Q: The target is a putative HTH domain antitoxin from bacteria, possibly just one domain of it: MRVAVDLPNDFVEMLTEQAIAKEMRLAYALSLFKDARITIAKAAELAGITIYEFMAACKANRIPVIEVSREELVQELQSIGRHP

The starting binder is an antibody Fv: VH: EVQLVESGGGLVQPGGSLRLSCAASGFTLSNFIMNWVRQAPGKGLEWVGEIGEVKGLVTTHYAESVKGRFTISRDDSKNSLYLQMNSLKTEDTAVYYCARDPYDLAAKEYVPTPEAPWGQGTTVTVSS VL: DIVMTQTPLSLSVTPGQPASISCKSSQSVLFNKDITELNWVLQKPGQSPQRLIYEVSNRFSGVPDRFSGSGSGTDFTLKISRVEAEDVGVYYCMQDVSLPTFGQGTKLEIK

Structure prediction before any mutation:
């Protein structure tokens, strides 16, 4: 579903629409995850980033990620096929 | 070599303002949570605030004692961290350190880097 | 805020003897299933703080193996197996699972 929003120009004039949308999706996903409304996998999907990157965002935002281990993260990266 | 160097400390009157700088070298500042920590004369360490960024989302947090008066910012082109201090009080007298969180937020693993430097500190004295 | 409580606040040790410092957190410092964000920091006299231990028990580069950390839940301990003169300073536990907070510090002196 697409949602249009109006933002004050002086708040966002140094950013592209694509950058603003990505930032807003990440902020929303963090809020939903913090409130236990979605799983980490769904939060990463909503934000358009990997689970690994979403955990880093949680760390920067002081949100614990109790449901995920280092082992689970390694398995996720291998399934994405990031190297060679 | 990974290094942090603070500057900008000095003597200031109550109600005044001061801007501290922290120059980073040997690493990309925006990949890490960066902290300001202070130490009043003869006292322990007190966290002041932090700045971090993941995927363009910049997040700051502040200790309640400085919230609304202090602002943390970064200039990525200079690889530098700043602490803008307004409405200073005598209680703000301290040595101010910048410190890097050990975790690289851009890395593909949750293993801290072996180095997690602190700067040498810069002294702020708030006195009439 | 998570309150970090250290005991003792002061410790005087004969060189070559062990030292032990306790840290209690007012609530969980668990970030995920595997990561407990409990850290130890040393400030030697006249110096900037330096990090010793991360994730309860892991030493940073250059930290001697006579330093060891342990604990779980809300109870944590830093041990020095044989205290040396260079170990003099103030030891802080610190959590950074939420807004970072430090313990009061434990001053270690040589007897």
């Amino acid at each position: 579903m697409r949602v249009a929003v109006d933002l004050p120009n002086d708040f966002v004039e140094m950013l592209t629409e694509q950058a603003i949308a990505k930032e807003m999706r990440l902020a929303y996903a963090l809020s939903l995850f913090k409130d236990a409304r979605i799983t980490i996998a769904k939060a990463a999907e909503l934000a358009g980033i990997t689970i690994y990157e979403f955990m880093a965002a949680c760390k920067a935002n002081r949100i614990p990620v109790i449901e995920v281990s280092r082992e689970e993260l390694v398995q996720e990266l291998q399934s994405i096929g990031r190297h060679p | 070599e990974v290094q942090l160097v603070e500057s900008g400390g000095g003597l200031v009157q109550p109600g005044g303002s001061l801007r501290l700088s922290c120059a980073a070298s040997g690493f990309t500042l925006s990949n890490f949570i960066m902290n300001w920590v202070r130490q009043a004369p003869g006292k322990g360490l007190e966290w002041v605030g932090e700045i971090g960024e993941v995927k363009g989302l910049v997040t700051t947090h502040y200790a309640e004692s400085v919230k609304g008066r202090f602002t943390i910012s970064r200039d990525d082109s200079k690889n530098s961290l700043y602490l803008q201090m307004n409405s200073l009080k005598t209680e703000d007298t301290a040595v101010y350190y910048c410190a890097r969180d050990p975790y690289d937020l851009a890395a593909k693993e949750y293993v801290p880097t072996p180095e997690a430097p602190w700067g040498q500190g810069t002294t702020v004295t708030v006195s009439s | 805020d998570i309150v970090m409580t250290q005991t003792p606040l002061s410790l005087s040790v004969t060189p070559g003897q062990p030292a032990s410092i306790s840290c209690k957190s007012s609530q969980s410092v668990l970030f995920n299933k595997d990561i407990t964000e409990l850290n130890w920091v040393l400030q030697k006299p006249g110096q900037s703080p330096q990090r010793l231990i991360y994730e309860v028990s892991n030493r940073f580069s250059g930290v001697p193996d006579r330093f060891s950390g342990s604990g779980s839940g809300t109870d944590f301990t830093l041990k020095i197996s044989r205290v040396e003169a260079e170990d003099v300073g103030v030891y802080y536990c610190m959590q950074d699972v939420s807004l970072p907070t430090f313990g009061q510090g434990t001053k270690l002196e040589i007897k």

How does it sit?

A: All structures and outcomes here are computed predictions, not measurements. H: and L: mark the binder's heavy and light chains, target residues have no prefix, and numbering is sequential along each chain.

The heavy chain lies mainly against helices, with H:Val54 on Ala56 and Ala57, and salt bridges from H:Lys55 to Glu53 and H:Glu50 to Arg62. CDR-L1 follows the stretch from Pro64 to Arg70, while L:Glu37 and L:Asp96 pair with Lys59.

Q: In CDR-H3, H:Lys108 forms a salt bridge with Glu53 but lies near Arg82. How does H:K108F rate?

A: Beneficial, the predictions say, so it enters the parent sequence, the best design so far. The ring rests against Tyr52, Glu53 and Ala56. The gain may come from that packing or from removing a positive charge near Arg82.

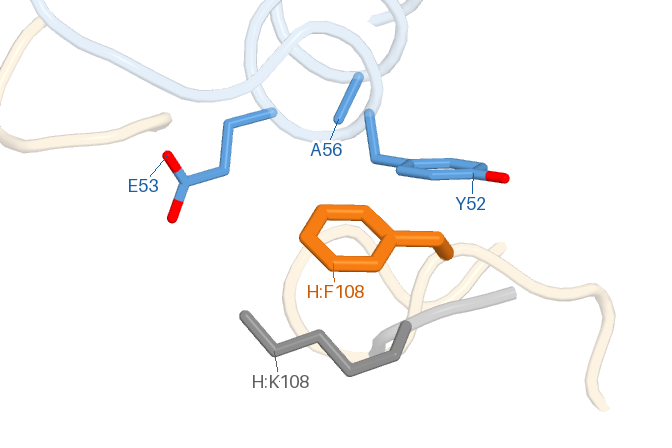
H:K108F near Tyr52, Glu53 and Ala56, with the old binder laid onto the new pose, the old side chain gray, the new one orange and target residues blue. Only one of the repeated predictions is pictured each time, with dashes for its possible hydrogen bonds; the text follows the consensus of the predictions, so the two can differ.

Q: In this parent sequence, L:Lys33 of CDR-L1 only grazes Ile66 and Glu67. Does L:K33R make a better or a worse binder?

A: Neither; predicted binding stays comparable, and lysine is kept. Arginine just brushes Ser69, apparently trading one marginal contact for another.

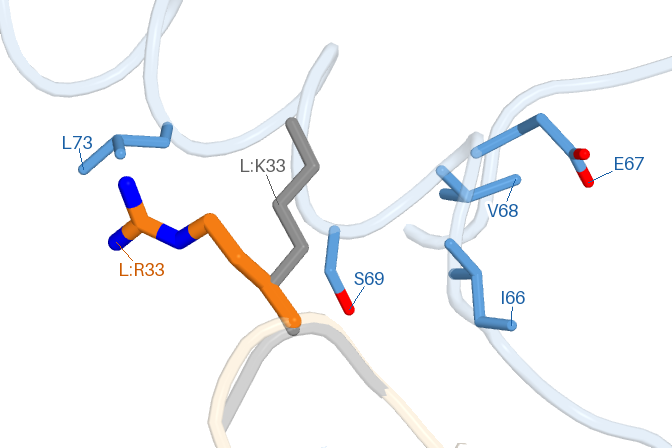
L:K33R with Ile66, Glu67, Val68, Ser69 and Leu73.

Q: Next door, L:Asn32 touches Val65. Would L:N32M be a step backward?

A: No, a predicted step forward, and it is carried on. Methionine reaches Met55, Val65, Val68, Ser69 and Arg70, and L:Lys33 gains a backbone hydrogen bond with Val68. A flexible, nonpolar side chain probably fills this partly hydrophobic site better than a short amide.

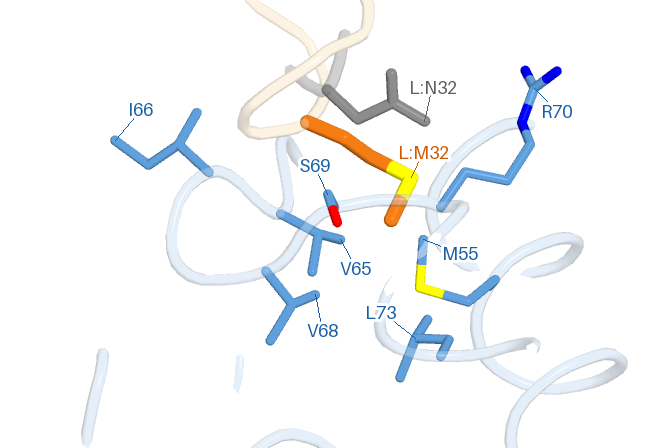
L:N32M among Met55, Val65, Val68, Ser69 and Arg70.

Q: H:Ile33 in CDR-H1 touches Ala60, and H:Leu57 in CDR-H2 touches Glu23, Leu26 and Ala27. L:Phe31 sits against Met55, Cys58, Lys59, Ile63 and Pro64, its backbone bonded to Val65. Rate H:I33W, H:L57M and L:F31L together.

A: Very harmful, by prediction, so the parent sequence stands. This candidate cannot be placed reliably on the target, leaving no contacts to interpret. Tryptophan may crowd the interface, or leucine may underfill the phenylalanine's site, but no single mutation can be blamed.

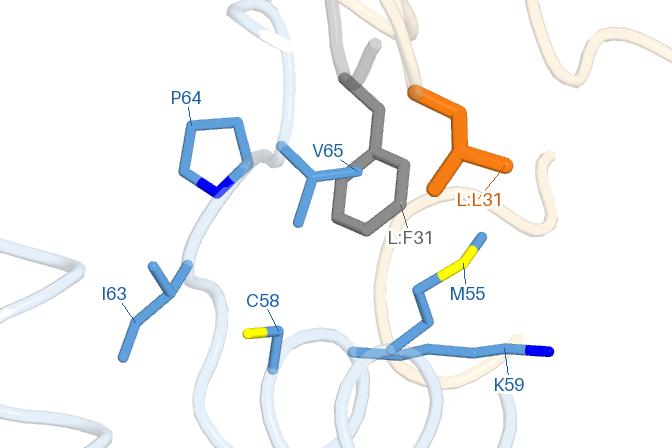
L:F31L with Met55, Cys58, Lys59, Ile63, Pro64 and Val65.

Q: H:Lys55 in CDR-H2 touches Ile49 and pairs with Glu53. L:Lys33 now lies on Val68 and Ser69 and pairs with Glu72, while L:Ser98 in CDR-L3 grazes Arg62. Is the binder better or worse with H:K55L, L:K33R and L:S98G?

A: Neither; modelled binding is similar, and none is adopted. Leucine gives up the salt bridge but touches Leu26, Ile49 and Glu53. Arginine adds a hydrogen bond to the Glu67 backbone, and glycine stays peripheral. Gains and losses may cancel.

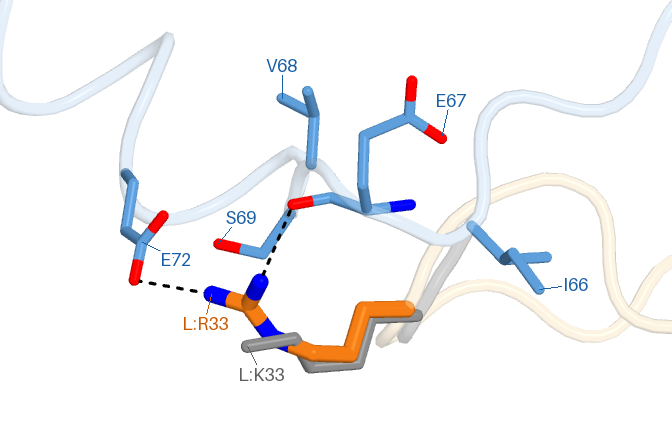
L:K33R beside Glu67, Val68, Ser69 and Glu72.

Q: With L:Lys33 making those same contacts, would L:K33R alone set this parent sequence back?

A: No, the prediction is more like standing still, so lysine stays. Arginine preserves the Val68 backbone bond and Glu72 salt bridge and again bonds to Glu67. Either positive side chain seems to serve.

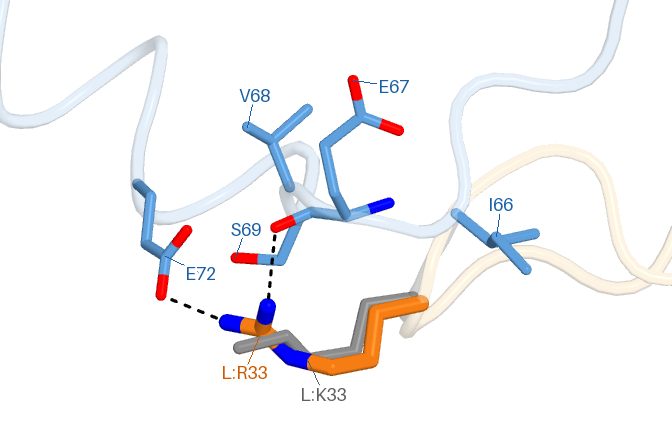
L:K33R with Ile66, Glu67, Val68, Ser69 and Glu72.

Q: H:Tyr103 in CDR-H3 leans on Lys59. How does H:Y103N rate?

A: Neutral, as computed, and it is not kept. Asparagine hardly reaches Lys59, but H:Ile33 and H:Tyr110 now contact it, perhaps compensating for the missing ring.

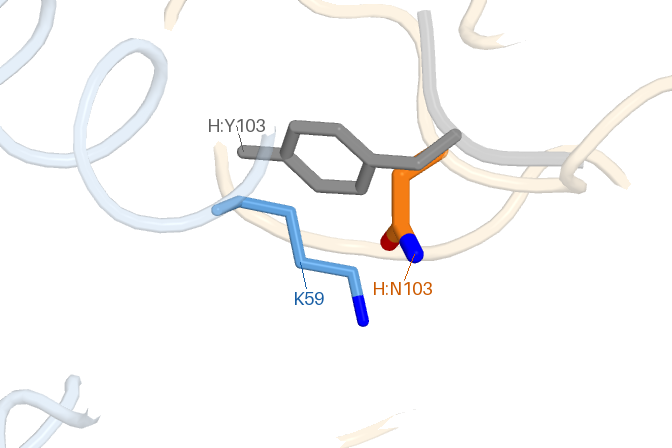
H:Y103N beside Lys59.

Q: L:Ile35 in CDR-L1 rests on Arg70. Does L:I35G help or hurt?

A: Neither, in the predictions, and the parent sequence is unchanged. Glycine nearly loses Arg70, while L:Phe31 and L:Lys33 gain backbone bonds with Ile66. A small loop adjustment may offset the lost packing.

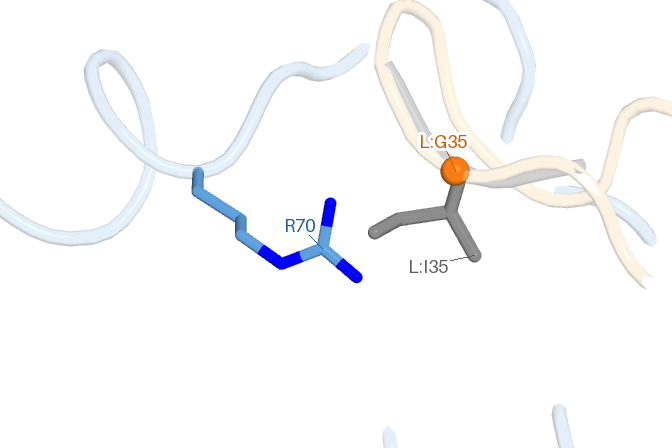
L:I35G beside Arg70.

Q: Would L:I35Y, replacing that same isoleucine on Arg70, be a step backward?

A: No, expected binding holds level, and isoleucine stays. Tyrosine also lies against Arg70, and L:Asp34 gains a salt bridge and a backbone hydrogen bond there. With both glycine and tyrosine tolerated, size seems to matter little here.

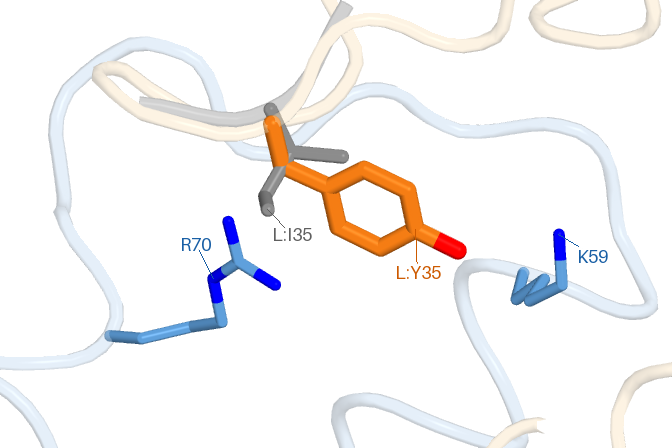
L:I35Y with Lys59 and Arg70.

Q: L:Leu99 in CDR-L3 has only a glancing contact with Arg62. Rate L:L99E.

A: Predicted to be neutral, and not adopted. Glutamate forms no salt bridge with Arg62, probably because it sits too far out for the opposite charges to pair.

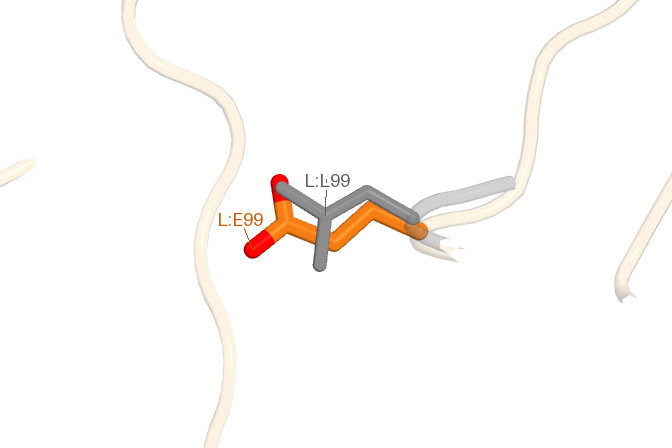
L:L99E, with no target residue close enough to draw.

Q: H:Tyr110 in CDR-H3 skims Lys59, L:Glu37 in CDR-L1 pairs with it, and L:Leu99 skims Arg62. Do H:Y110F, L:E37D and L:L99I give a better or a worse binder?

A: A comparable one, by prediction, so none is kept. Phenylalanine contacts Tyr52, Met55 and Lys59, aspartate retains the salt bridge, and isoleucine remains marginal. Elsewhere, H:Leu105 loses Ala60 and L:Met32 loses Arg70. These conservative mutations seem mostly to redistribute contacts.

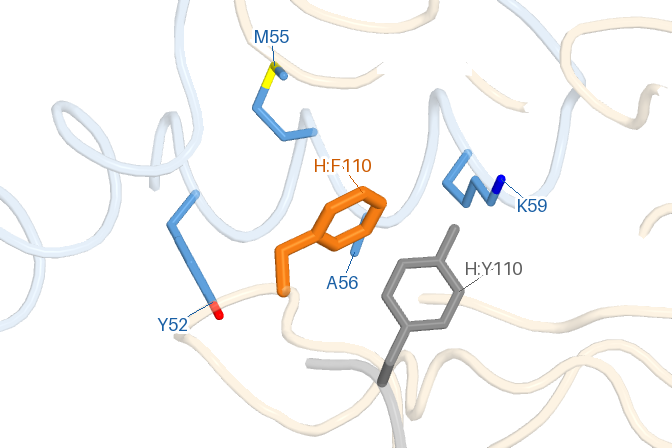
H:Y110F with Tyr52, Met55, Ala56 and Lys59, the old binder laid onto the new pose.

Q: L:Met32 touches Met55, Val65, Val68, Ser69 and Arg70. Would L:M32F be a step backward?

A: Yes, predicted binding worsens, and methionine stays. Phenylalanine reaches only Val65, as asparagine does, and L:Lys33 loses its Val68 backbone bond and Glu72 salt bridge. Hydrophobicity alone appears insufficient: a rigid ring probably cannot fit where methionine bends in.

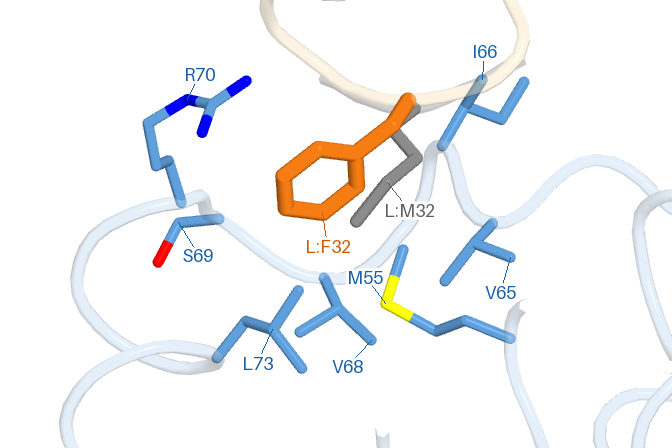
L:M32F among Met55, Val65, Val68, Ser69 and Arg70.

Q: H:Phe108 lies against Tyr52, Glu53 and Ala56. How does H:F108S rate?

A: Most likely neutral, as modelled, so phenylalanine remains. Serine touches Tyr52 and hydrogen-bonds to its backbone, while its own backbone bonds to Arg70; L:Glu55 loses its salt bridge with Arg70. Since serine does about as well, the earlier gain may owe more to removing lysine than to adding a ring.

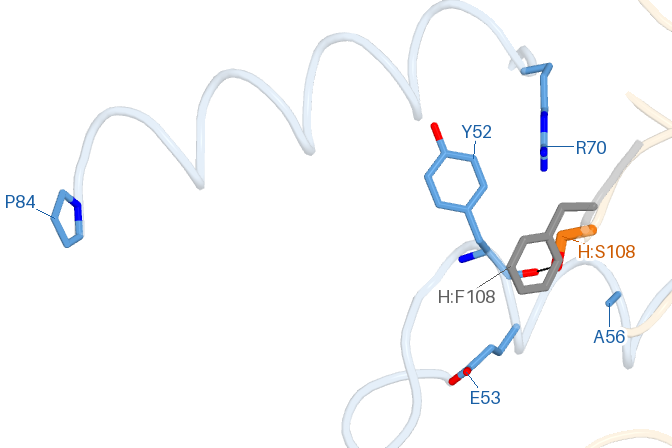
H:F108S with Tyr52, Glu53, Ala56, Arg70 and Pro84.

Q: H:Phe108 holds that same patch, H:Tyr110 grazes Lys59, and L:Lys33 engages Val68, Ser69 and Glu72. Is a candidate with H:F108P, H:Y110F and L:K33P better or worse?

A: Neither; computed binding is comparable, and the parent sequence stands. H:Pro108 touches Tyr52, while H:Phe110 touches Tyr52 and Met55 and bonds through its backbone to Arg70. L:Pro33 rests on Ile66, Val68 and Ser69 but, lacking a backbone NH and a charge, loses the Val68 bond and Glu72 bridge. The new contacts may make up for that.

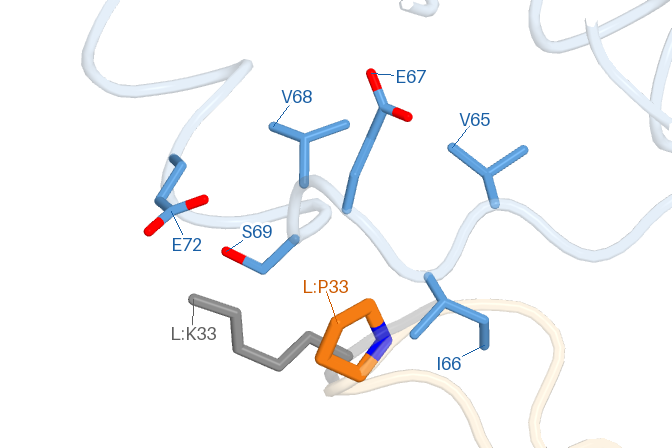
L:K33P with Ile66, Val68, Ser69 and Glu72.

Q: H:Ala106 in CDR-H3 has no consistent target contact, L:Lys33 engages Val68, Ser69 and Glu72, and L:Ser98 brushes Arg62. Would H:A106G, L:K33R and L:S98G be a step backward?

A: No, a predicted step forward, and all three are kept. Arginine adds its bond to the Glu67 backbone, and neither glycine gains a contact. H:Tyr110 settles against Met55 and Lys59, while H:Tyr103 leaves Lys59. Glycine may let CDR-H3 rearrange, but the contacts do not clearly explain the gain, and no candidate isolates H:A106G.

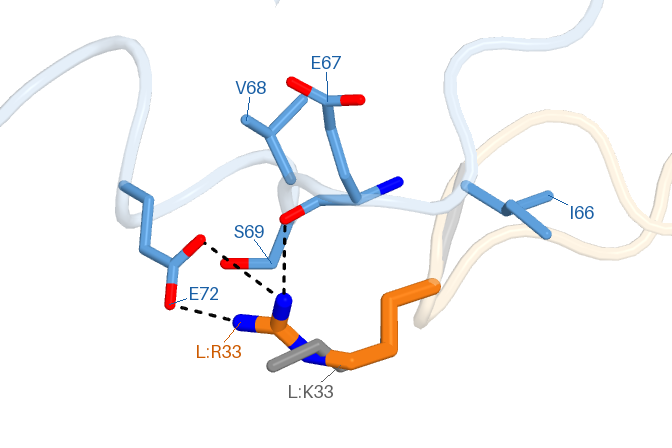
L:K33R near Ile66, Glu67, Val68, Ser69 and Glu72.

Q: Which design comes out best overall?

A: The one carrying H:A106G, H:K108F, L:N32M, L:K33R and L:S98G. Its interface is confidently modelled, and it is predicted to bind far better than the start: VH: EVQLVESGGGLVQPGGSLRLSCAASGFTLSNFIMNWVRQAPGKGLEWVGEIGEVKGLVTTHYAESVKGRFTISRDDSKNSLYLQMNSLKTEDTAVYYCARDPYDLGAFEYVPTPEAPWGQGTTVTVSS VL: DIVMTQTPLSLSVTPGQPASISCKSSQSVLFMRDITELNWVLQKPGQSPQRLIYEVSNRFSGVPDRFSGSGSGTDFTLKISRVEAEDVGVYYCMQDVGLPTFGQGTKLEIK

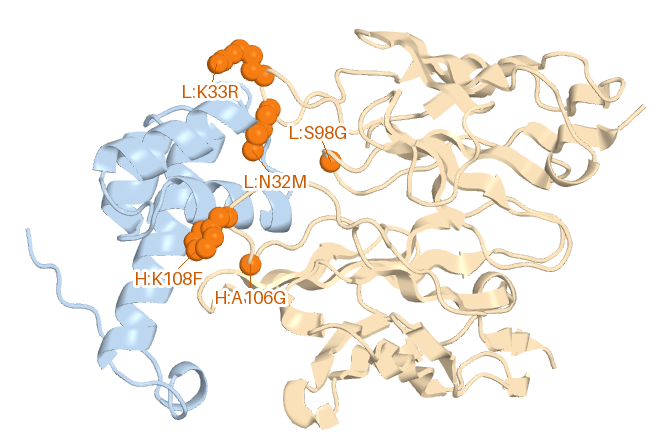
The whole final complex, with the target pale blue, the binder pale orange and side chains that differ from the start as orange spheres.

Q: What does this target want from a binder?

A: The predictions favor a CDR-L1 that pairs with the backbone of Val65 and Val68 and offers nonpolar side chains to Met55 and Val65. Flexible methionine at L:32 is the clearest preference, beside the aromatic L:Phe31. At L:33, lysine or arginine can meet Glu72.

The modelled interface also rests on acidic H:Glu50, L:Glu37 and L:Glu55 facing Arg62, Lys59 and Arg70 respectively, and on H:Val54 and H:Leu105 covering Ala56, though none is varied alone. At H:108 an uncharged side chain looks preferable, and the ring has no steady contact in the final model. L:35 and L:99 tolerate change without benefit.

The predictions argue against lysine at H:108, a short amide or rigid ring at L:32, and combining H:I33W, H:L57M and L:F31L.